An arginine on a helix, with an aspartate beside it and a serine one turn along, is the landmark of this site on the DUF7668 domain-containing protein from Sphingomonas. The binder is a nanobody, numbered sequentially along its chain rather than by an antibody scheme. All structures and outcomes here are a model's predictions, plausible but untested by experiment.

Target: MTPDAIEKVVFRLLEALADGEYATAIRKCSNSRLTADDLDRTISIYGRTIIKPPLHLFEHLDCVAIQGRADPAWSVRAPLWTLEEGRSDLTLELTVTEVNRSLFTEIDDLKVM

Starting nanobody: QVQLVESGGGLVQAGGSLRLSCAASGSTIIGYNMGWYRQAPGKQREVVATSPSDGRLGYADSVKGRFTISRDNDKNTVDLQMNNLKPEDTADYYCRARLVGADGDIRRYWGQGTQVTVSS

Predicted starting complex, target first:
């Protein structure tokens, strides 16, 4: 799986979060441990204004291959970006799995790292 | 309940200045994350500048160095000083207040907006 494919998936998710479209973010994923209300509450409590990430997003992702899986999979940590501070410690955690050249994503958590 | 009323919009020539003001009533703005947003015709509303309760100001890249957000907790106002205005700054400008209350309740308020038109 290329860095470009992972970057595109993450970029679209972060863009939806920046637009406040939490249900849309959930729908872009194959699965999610968080609801739209969970995302809204976590971001609101964090107290910064979420903005779209930079175009060179992959440089800021932490992607680690998950061993022992039938399909290739990665644990991905993606910082959210804010108007006030730029890159934040509020981090979206994802599992990305490749099945038949398609990416399937799960939102695992949104938390301060 | 917080009510937000914007003022100060109008028509201005490119290179000119305007000062927008957002007057809050019904509650103090202390503790609120305050912000100015704008919406140009046919576009989505976008954040321009923010004044979170802890004082860490934020600015959109398109306005950095030209716009200054300030709050006055005594007057219960949030102002946006806009300098070196450009035609692309033409939009309806909105004040927003957001608070996470002690009960965990999330409160969000928008003003009615004030229109800014920048002519070439």
């Amino acid at each position: 799986m290329t860095p470009d494919a992972i970057e595109k998936v993450v970029f679209r998710l972060l863009e939806a979060l920046a637009d406040g479209e939490y249900a849309t973010a959930i729908r872009k994923c194959s699965n999610s441990r968080l609801t739209a209300d969970d995302l809204d509450r976590t971001i609101s409590i964090y107290g910064r204004t979420i903005i779209k990430p930079p175009l060179h997003l992959f440089e800021h992702l932490d992607c680690v291959a998950i061993q022992g899986r039938a399909d290739p999979a990665w644990s991905v940590r993606a910082p959210l970006w804010t108007l006030e501070e730029g890159r934040s410690d509020l981090t979206l955690e994802l599992t990305v799995t490749e099945v038949n050249r398609s990416l399937f994503t799960e939102i695992d958590d949104l938390k301060v790292m | 309940q917080v009510q937000l009323v914007e003022s100060g919009g109008g028509l201005v020539q490119a290179g000119g200045s305007l000062r927008l003001s957002c007057a809050a009533s019904g509650s103090t703005i202390i503790g609120y994350n305050m912000g100015w947003y704008r919406q140009a015709p046919g576009k989505q509303r976008e954040v321009v500048a923010t004044s979170p309760s802890d004082g860490r100001l934020g600015y959109a890249d398109s306005v950095k160095g030209r716009f200054t957000i300030s709050r006055d907790n005594d007057k219960n106002t949030v102002d946006l000083q806009m300098n070196n205005l450009k035609p692309e700054d033409t939009a309806d400008y909105y004040c927003r207040a957001r608070l996470v209350g002690a009960d965990g309740d999330i409160r969000r308020y928008w003003g009615q907006g004030t229109q800014v038109t920048v002519s070439s």

The site has a helical part (target D40, R41, S44 and I45) and a loop part (target G47, R48, T49, L83, E84 and E85). The nanobody's CDR3 lies against the helix, while CDR2 and framework V47 meet the loops. Each step substitutes binder residues in the baseline, the best design up to that point.

## Step 1: I106→P

I106→P in CDR3 is favored by the calculation. Isoleucine packs against target R41 and S44; proline keeps both and also reaches D40. Elsewhere, binder R98 gains a hydrogen bond to target T49. Proline restricts the backbone, so it may hold the loop in a shape that suits the helix. This design becomes the baseline.

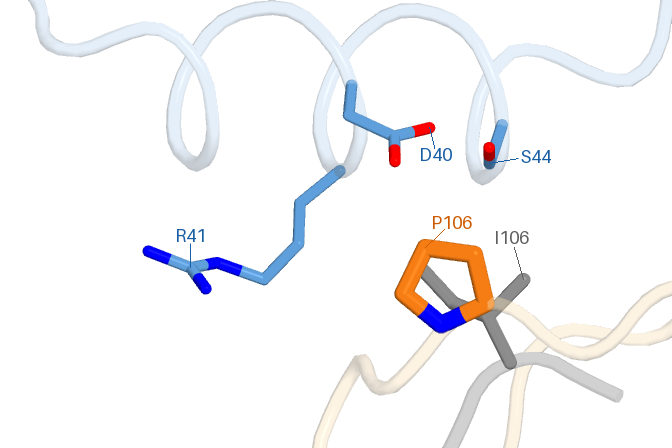
I106→P beside target D40, R41 and S44, with the old side chain in gray, the new one in orange and target residues in blue. Throughout, dashed lines are the polar contacts of just the one model drawn; a bond that most other predictions lack is treated as absent in the text.

## Step 2: Y59→R and P106→I

With Y59→R in CDR2 and P106→I, computed binding goes down sharply. Position 59 only grazes target L83 with either side chain. Isoleucine still packs against target D40, R41 and S44, although binder R98 loses its bond to T49. Undoing the proline probably explains part of the drop, but the contacts do not account for its size. The baseline stays.

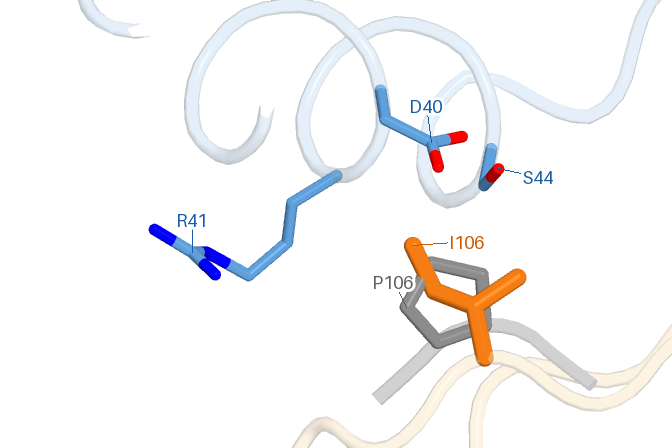
P106→I beside target D40, R41 and S44.

## Step 3: P106→D

P106→D alone comes out far behind in the prediction, and the model cannot place the binder reliably. Aspartate might seem a partner for target R41, but the proline it replaces also lies against D40. Repulsion there, together with a looser backbone, is a plausible cause.

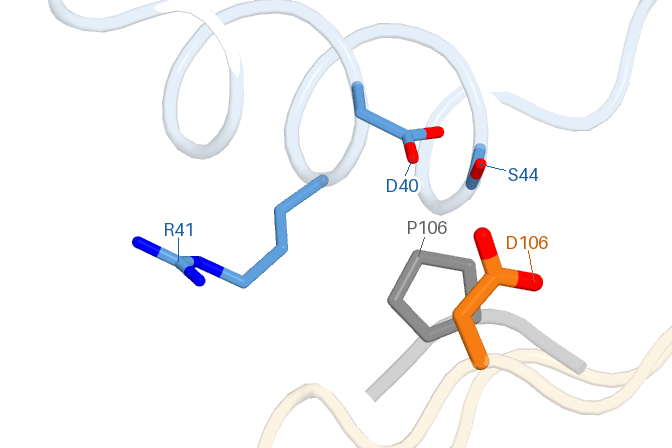
P106→D, laid onto the baseline's pose, with target D40, R41 and S44.

## Step 4: T50→S, G104→A and P106→R

Combining T50→S in CDR2 with G104→A and P106→R in CDR3 is strongly disfavored by the calculation. Serine keeps the hydrogen bond to target E84 but, lacking threonine's methyl group, loses the packing on T49 and L83. Alanine gives up glycine's faint touch on R41. Arginine keeps proline's contacts and forms salt bridges with target D37 and D40, yet sits close to the like-charged R41.

Binder N33 gains a hydrogen bond to the target G47 backbone, while binder R98 lets go of T49 and V100 leaves S44 and I45. The new polar contacts apparently cannot make up for these losses, though no single substitution can be blamed.

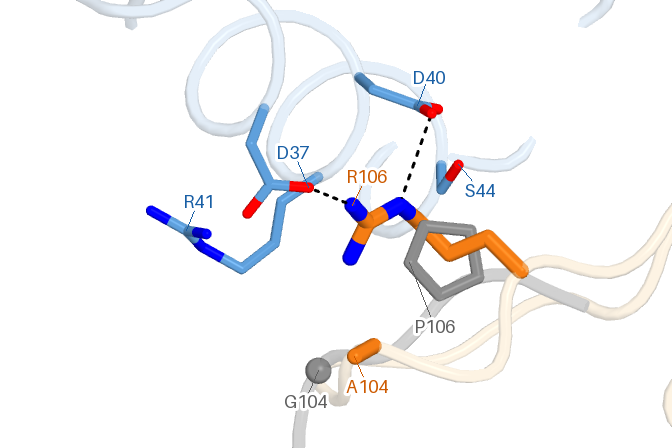
P106→R and G104→A near target D37, D40, R41 and S44.

## Step 5: R56→K, R98→N and D105→E

R56→K in CDR2, with R98→N and D105→E in CDR3, is superior by the score. Lysine gives up arginine's salt bridge to target E85 but still packs on R48 and E85, adding E84. Asparagine drops the hydrogen bond to T49. Glutamate, one methylene longer than an aspartate that made no lasting contact, forms a salt bridge with target R41. That bridge is an attractive explanation, but it is not tested alone. All three substitutions enter the baseline.

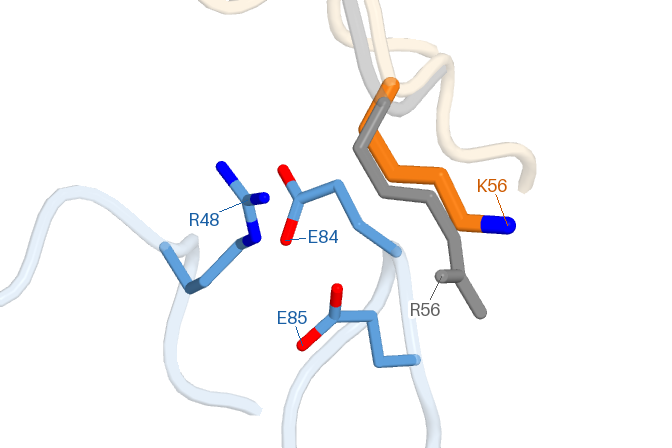
R56→K beside target R48, E84 and E85.

## Step 6: R108→N

Computed binding goes down with R108→N in CDR3. Arginine forms a salt bridge with target D40, whereas the shorter, neutral asparagine finds no stable partner. As the only change, it suggests that this charge pair is worth having, and R108 stays.

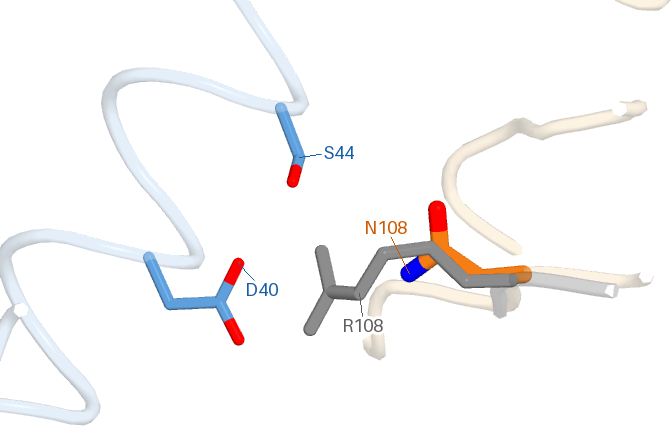
R108→N near target D40 and S44.

## Step 7: I30→R and L99→G

I30→R in CDR1 and L99→G in CDR3 together come out ahead in the prediction. Neither old residue holds the target, nor does the new arginine, and glycine merely brushes S44. The larger changes lie elsewhere: binder N33 gains a hydrogen bond to target T49 and binder P52 packs on R48, while framework V47 slips off T49. The benefit may be indirect, with the loops settling differently. Both substitutions are carried forward.

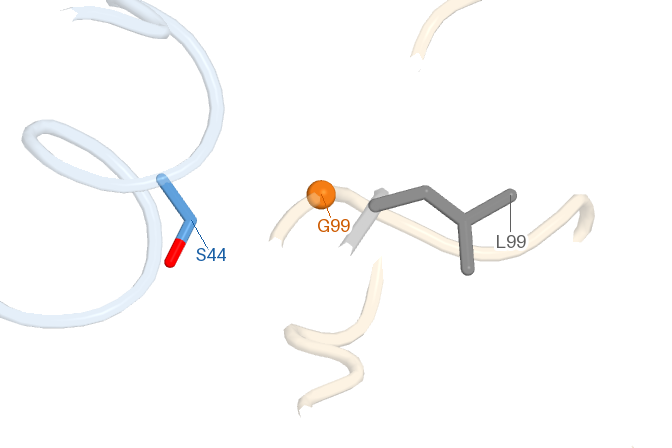
L99→G near target S44.

## Step 8: K56→P, L57→W and P106→L

K56→P and L57→W in CDR2, made with P106→L, are inferior by the score. Proline at 56 keeps target E85 but loses R48. Tryptophan, for all its bulk, skims E84 just as leucine did. Leucine at 106 covers the same helix residues as proline.

Binder D54 and G104 gain backbone hydrogen bonds to target R48 and R41, respectively, and V47 returns to T49. However, binder N33 loses T49, P52 loses R48, and E105 loses its bridge to R41. The exchange appears to be a poor one, and the baseline stands.

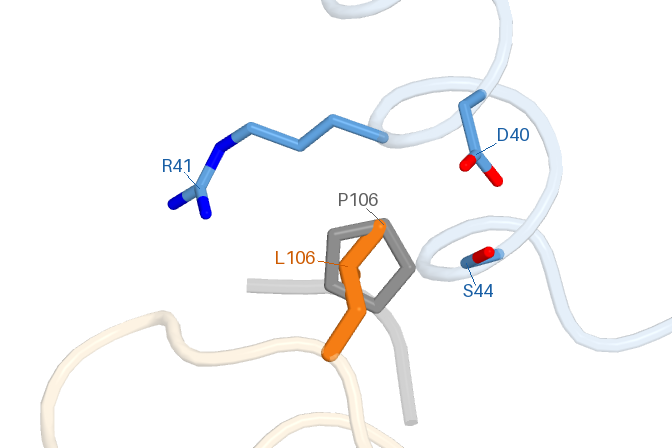
P106→L beside target D40, R41 and S44.

## Step 9: L57→G, Y59→F and R108→K

The calculation disfavors L57→G, Y59→F and R108→K as a set. Locally little changes: positions 57 and 59 remain at the fringe of target E84 and L83, and lysine preserves the bridge to D40. But binder P52 comes away from target R48 and E84, and V47 regains T49 as N33 loses it. A shift in how CDR2 sits may be responsible; none of the three is kept.

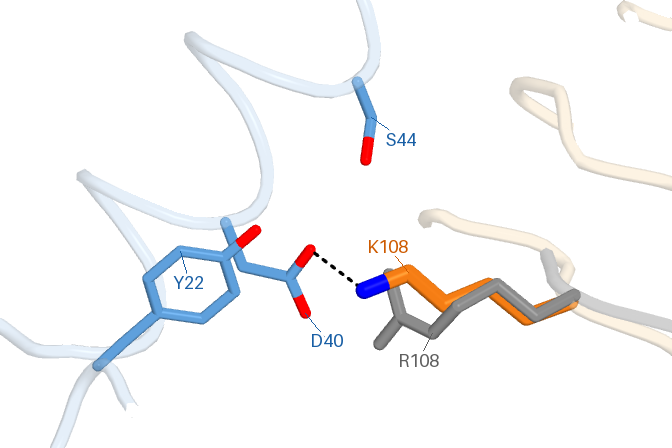
R108→K with target Y22, D40 and S44.

## Step 10: P52→K and K56→N

P52→K with K56→N, both in CDR2, falls far behind in the prediction, leaving no trustworthy pose. In the baseline both residues pack on target R48, with P52 also against E84 and K56 against E85. Replacing a compact ring and shortening its neighbor may disrupt that fit, but there are no new contacts to check this against.

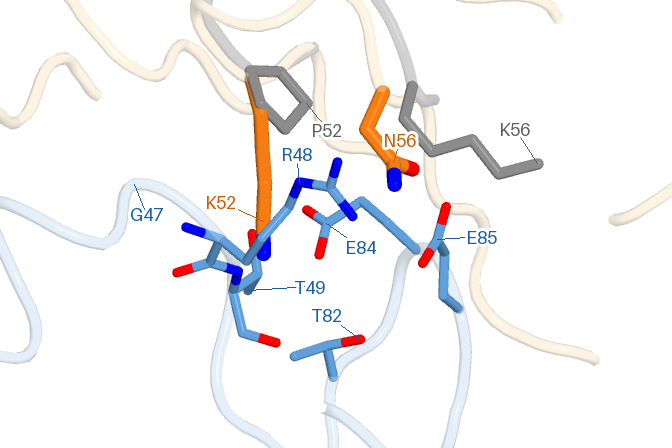
P52→K and K56→N, laid onto the baseline's pose, with target G47, R48, T49, T82, E84 and E85.

## Step 11: P52→E, N98→Y and V100→T

Computed binding drops steeply with P52→E, N98→Y and V100→T, and the binder's placement is again uncertain. Glutamate brings a charge to a position beside both target R48 and E84. Tyrosine adds bulk where asparagine just brushed S44, and threonine puts a hydroxyl where valine packed on S44 and the hydrophobic I45. Any of these could contribute.

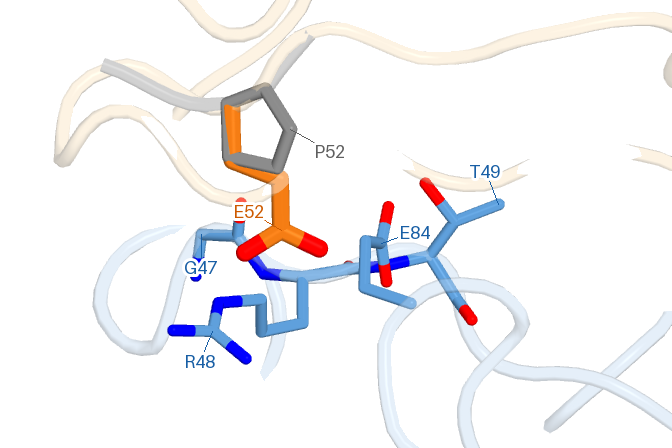
P52→E, laid onto the baseline's pose, with target G47, R48, T49 and E84.

## Step 12: G104→P and P106→R

G104→P with P106→R is far inferior by the score. The light contact at 104 moves from target R41 to D37, and arginine at 106 has no firm hold on the helix. Binder R107 instead bridges to D37 and packs against the like-charged R41. Binder N33, P52 and V100 lose T49, R48 and S44, respectively. Moving the proline seems to reshape CDR3 at a cost across the interface.

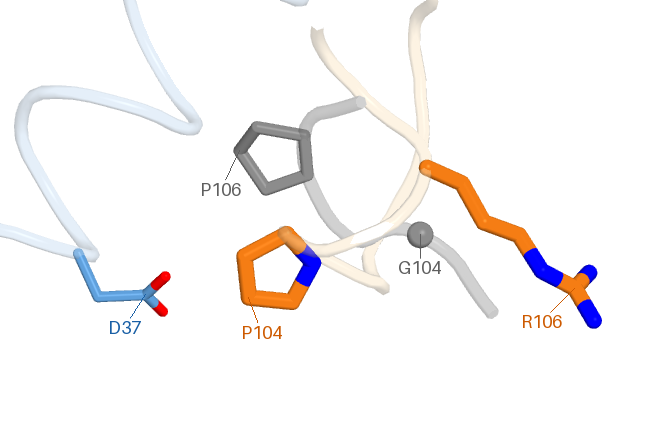
P106→R and G104→P near target D37, with the old binder laid onto the new pose.

## Step 13: T50→L and P106→K

The calculation heavily disfavors T50→L with P106→K and yields no dependable pose. Leucine cannot make threonine's hydrogen bond to target E84, and lysine would replace proline's packing with a flexible positive charge near R41. Both parts of the site are affected, so the costs cannot be separated.

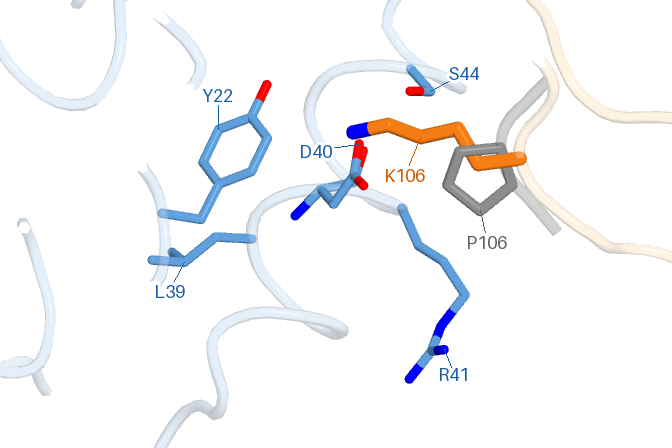
P106→K, laid onto the baseline's pose, with target Y22, L39, D40, R41 and S44.

## Step 14: P106→Y

P106→Y on its own lands far behind in the prediction, with no settled binding mode. The aromatic ring may be too large for proline's place against target D40, R41 and S44, and the backbone restraint is gone too.

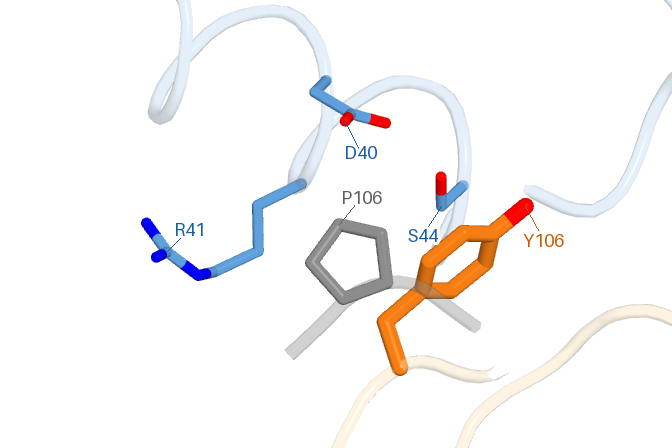
P106→Y near target D40, R41 and S44.

## Step 15: P106→V

With P106→V, computed binding goes down, though less than with tyrosine. Valine packs on target D40 and S44 but not R41. Binder G104 gains a backbone hydrogen bond to R41, while E105 loses its bridge there and P52 leaves R48. Similar size is not enough, which suggests that proline's ring itself matters. P106 stays.

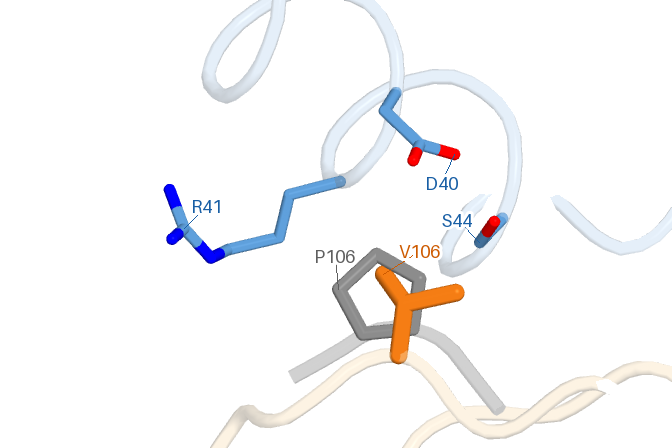
P106→V beside target D40, R41 and S44.

## Step 16: P52→N, D54→E and R108→K

P52→N and D54→E in CDR2, together with R108→K, are inferior by the score. Asparagine trades packing on target R48 and E84 for a hydrogen bond to the G47 backbone. The longer glutamate keeps the bridge to R48, and lysine keeps the one to D40. Binder K56 gains a bridge to target E85 but comes near the positive R48, and G104 makes a backbone hydrogen bond to R41. Lost packing and repulsion may outweigh these gains, and the baseline is unchanged.

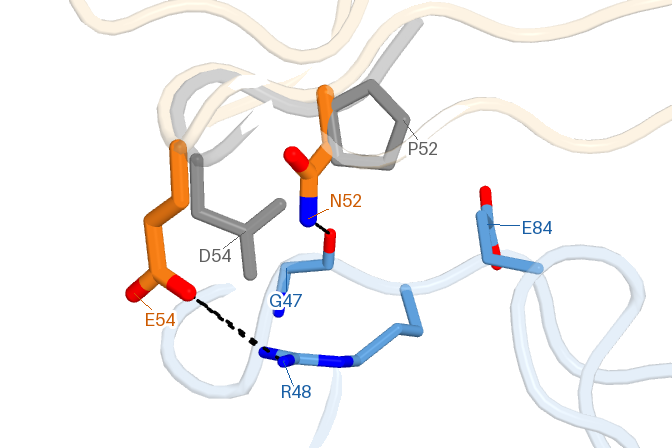
P52→N and D54→E with target G47, R48 and E84.

## What the target asks of a binder

The best design is the one from step 7, carrying I30→R, R56→K, R98→N, L99→G, D105→E and I106→P. It comes out far ahead of the start in the prediction, with a confidently modelled interface.

Final nanobody: QVQLVESGGGLVQAGGSLRLSCAASGSTIRGYNMGWYRQAPGKQREVVATSPSDGKLGYADSVKGRFTISRDNDKNTVDLQMNNLKPEDTADYYCRANGVGADGEPRRYWGQGTQVTVSS

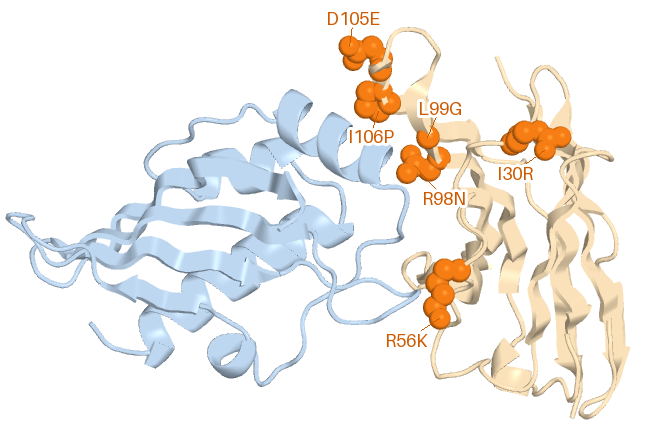
The final complex, with the target in pale blue, the binder in pale orange and side chains that differ from the start as orange spheres.

On the helix, the predictions favor proline at binder 106, packed against target D40, R41 and S44, with complementary charges nearby: R108 for D40 and E105 for R41. Binder V100 supplies a small hydrophobic group for S44 and I45. Single substitutions directly support P106 and R108; the rest is inferred from contacts and combined changes.

On the loops, the favored design uses binder T50 both to pack on target T49 and L83 and to hydrogen-bond to E84, with framework V47 also on L83. A compact P52 rests against R48 and E84, an acidic D54 pairs with R48, and the long K56 lies along R48 and E85. Binder N33 hydrogen-bonds to T49 and the G47 backbone.

The predictions argue against replacing P106, especially with a charged or aromatic residue, and against a short neutral side chain at 108. More tentatively, they discourage changing T50 or P52, and trading close packing for extra salt bridges where the target's opposite charges sit side by side.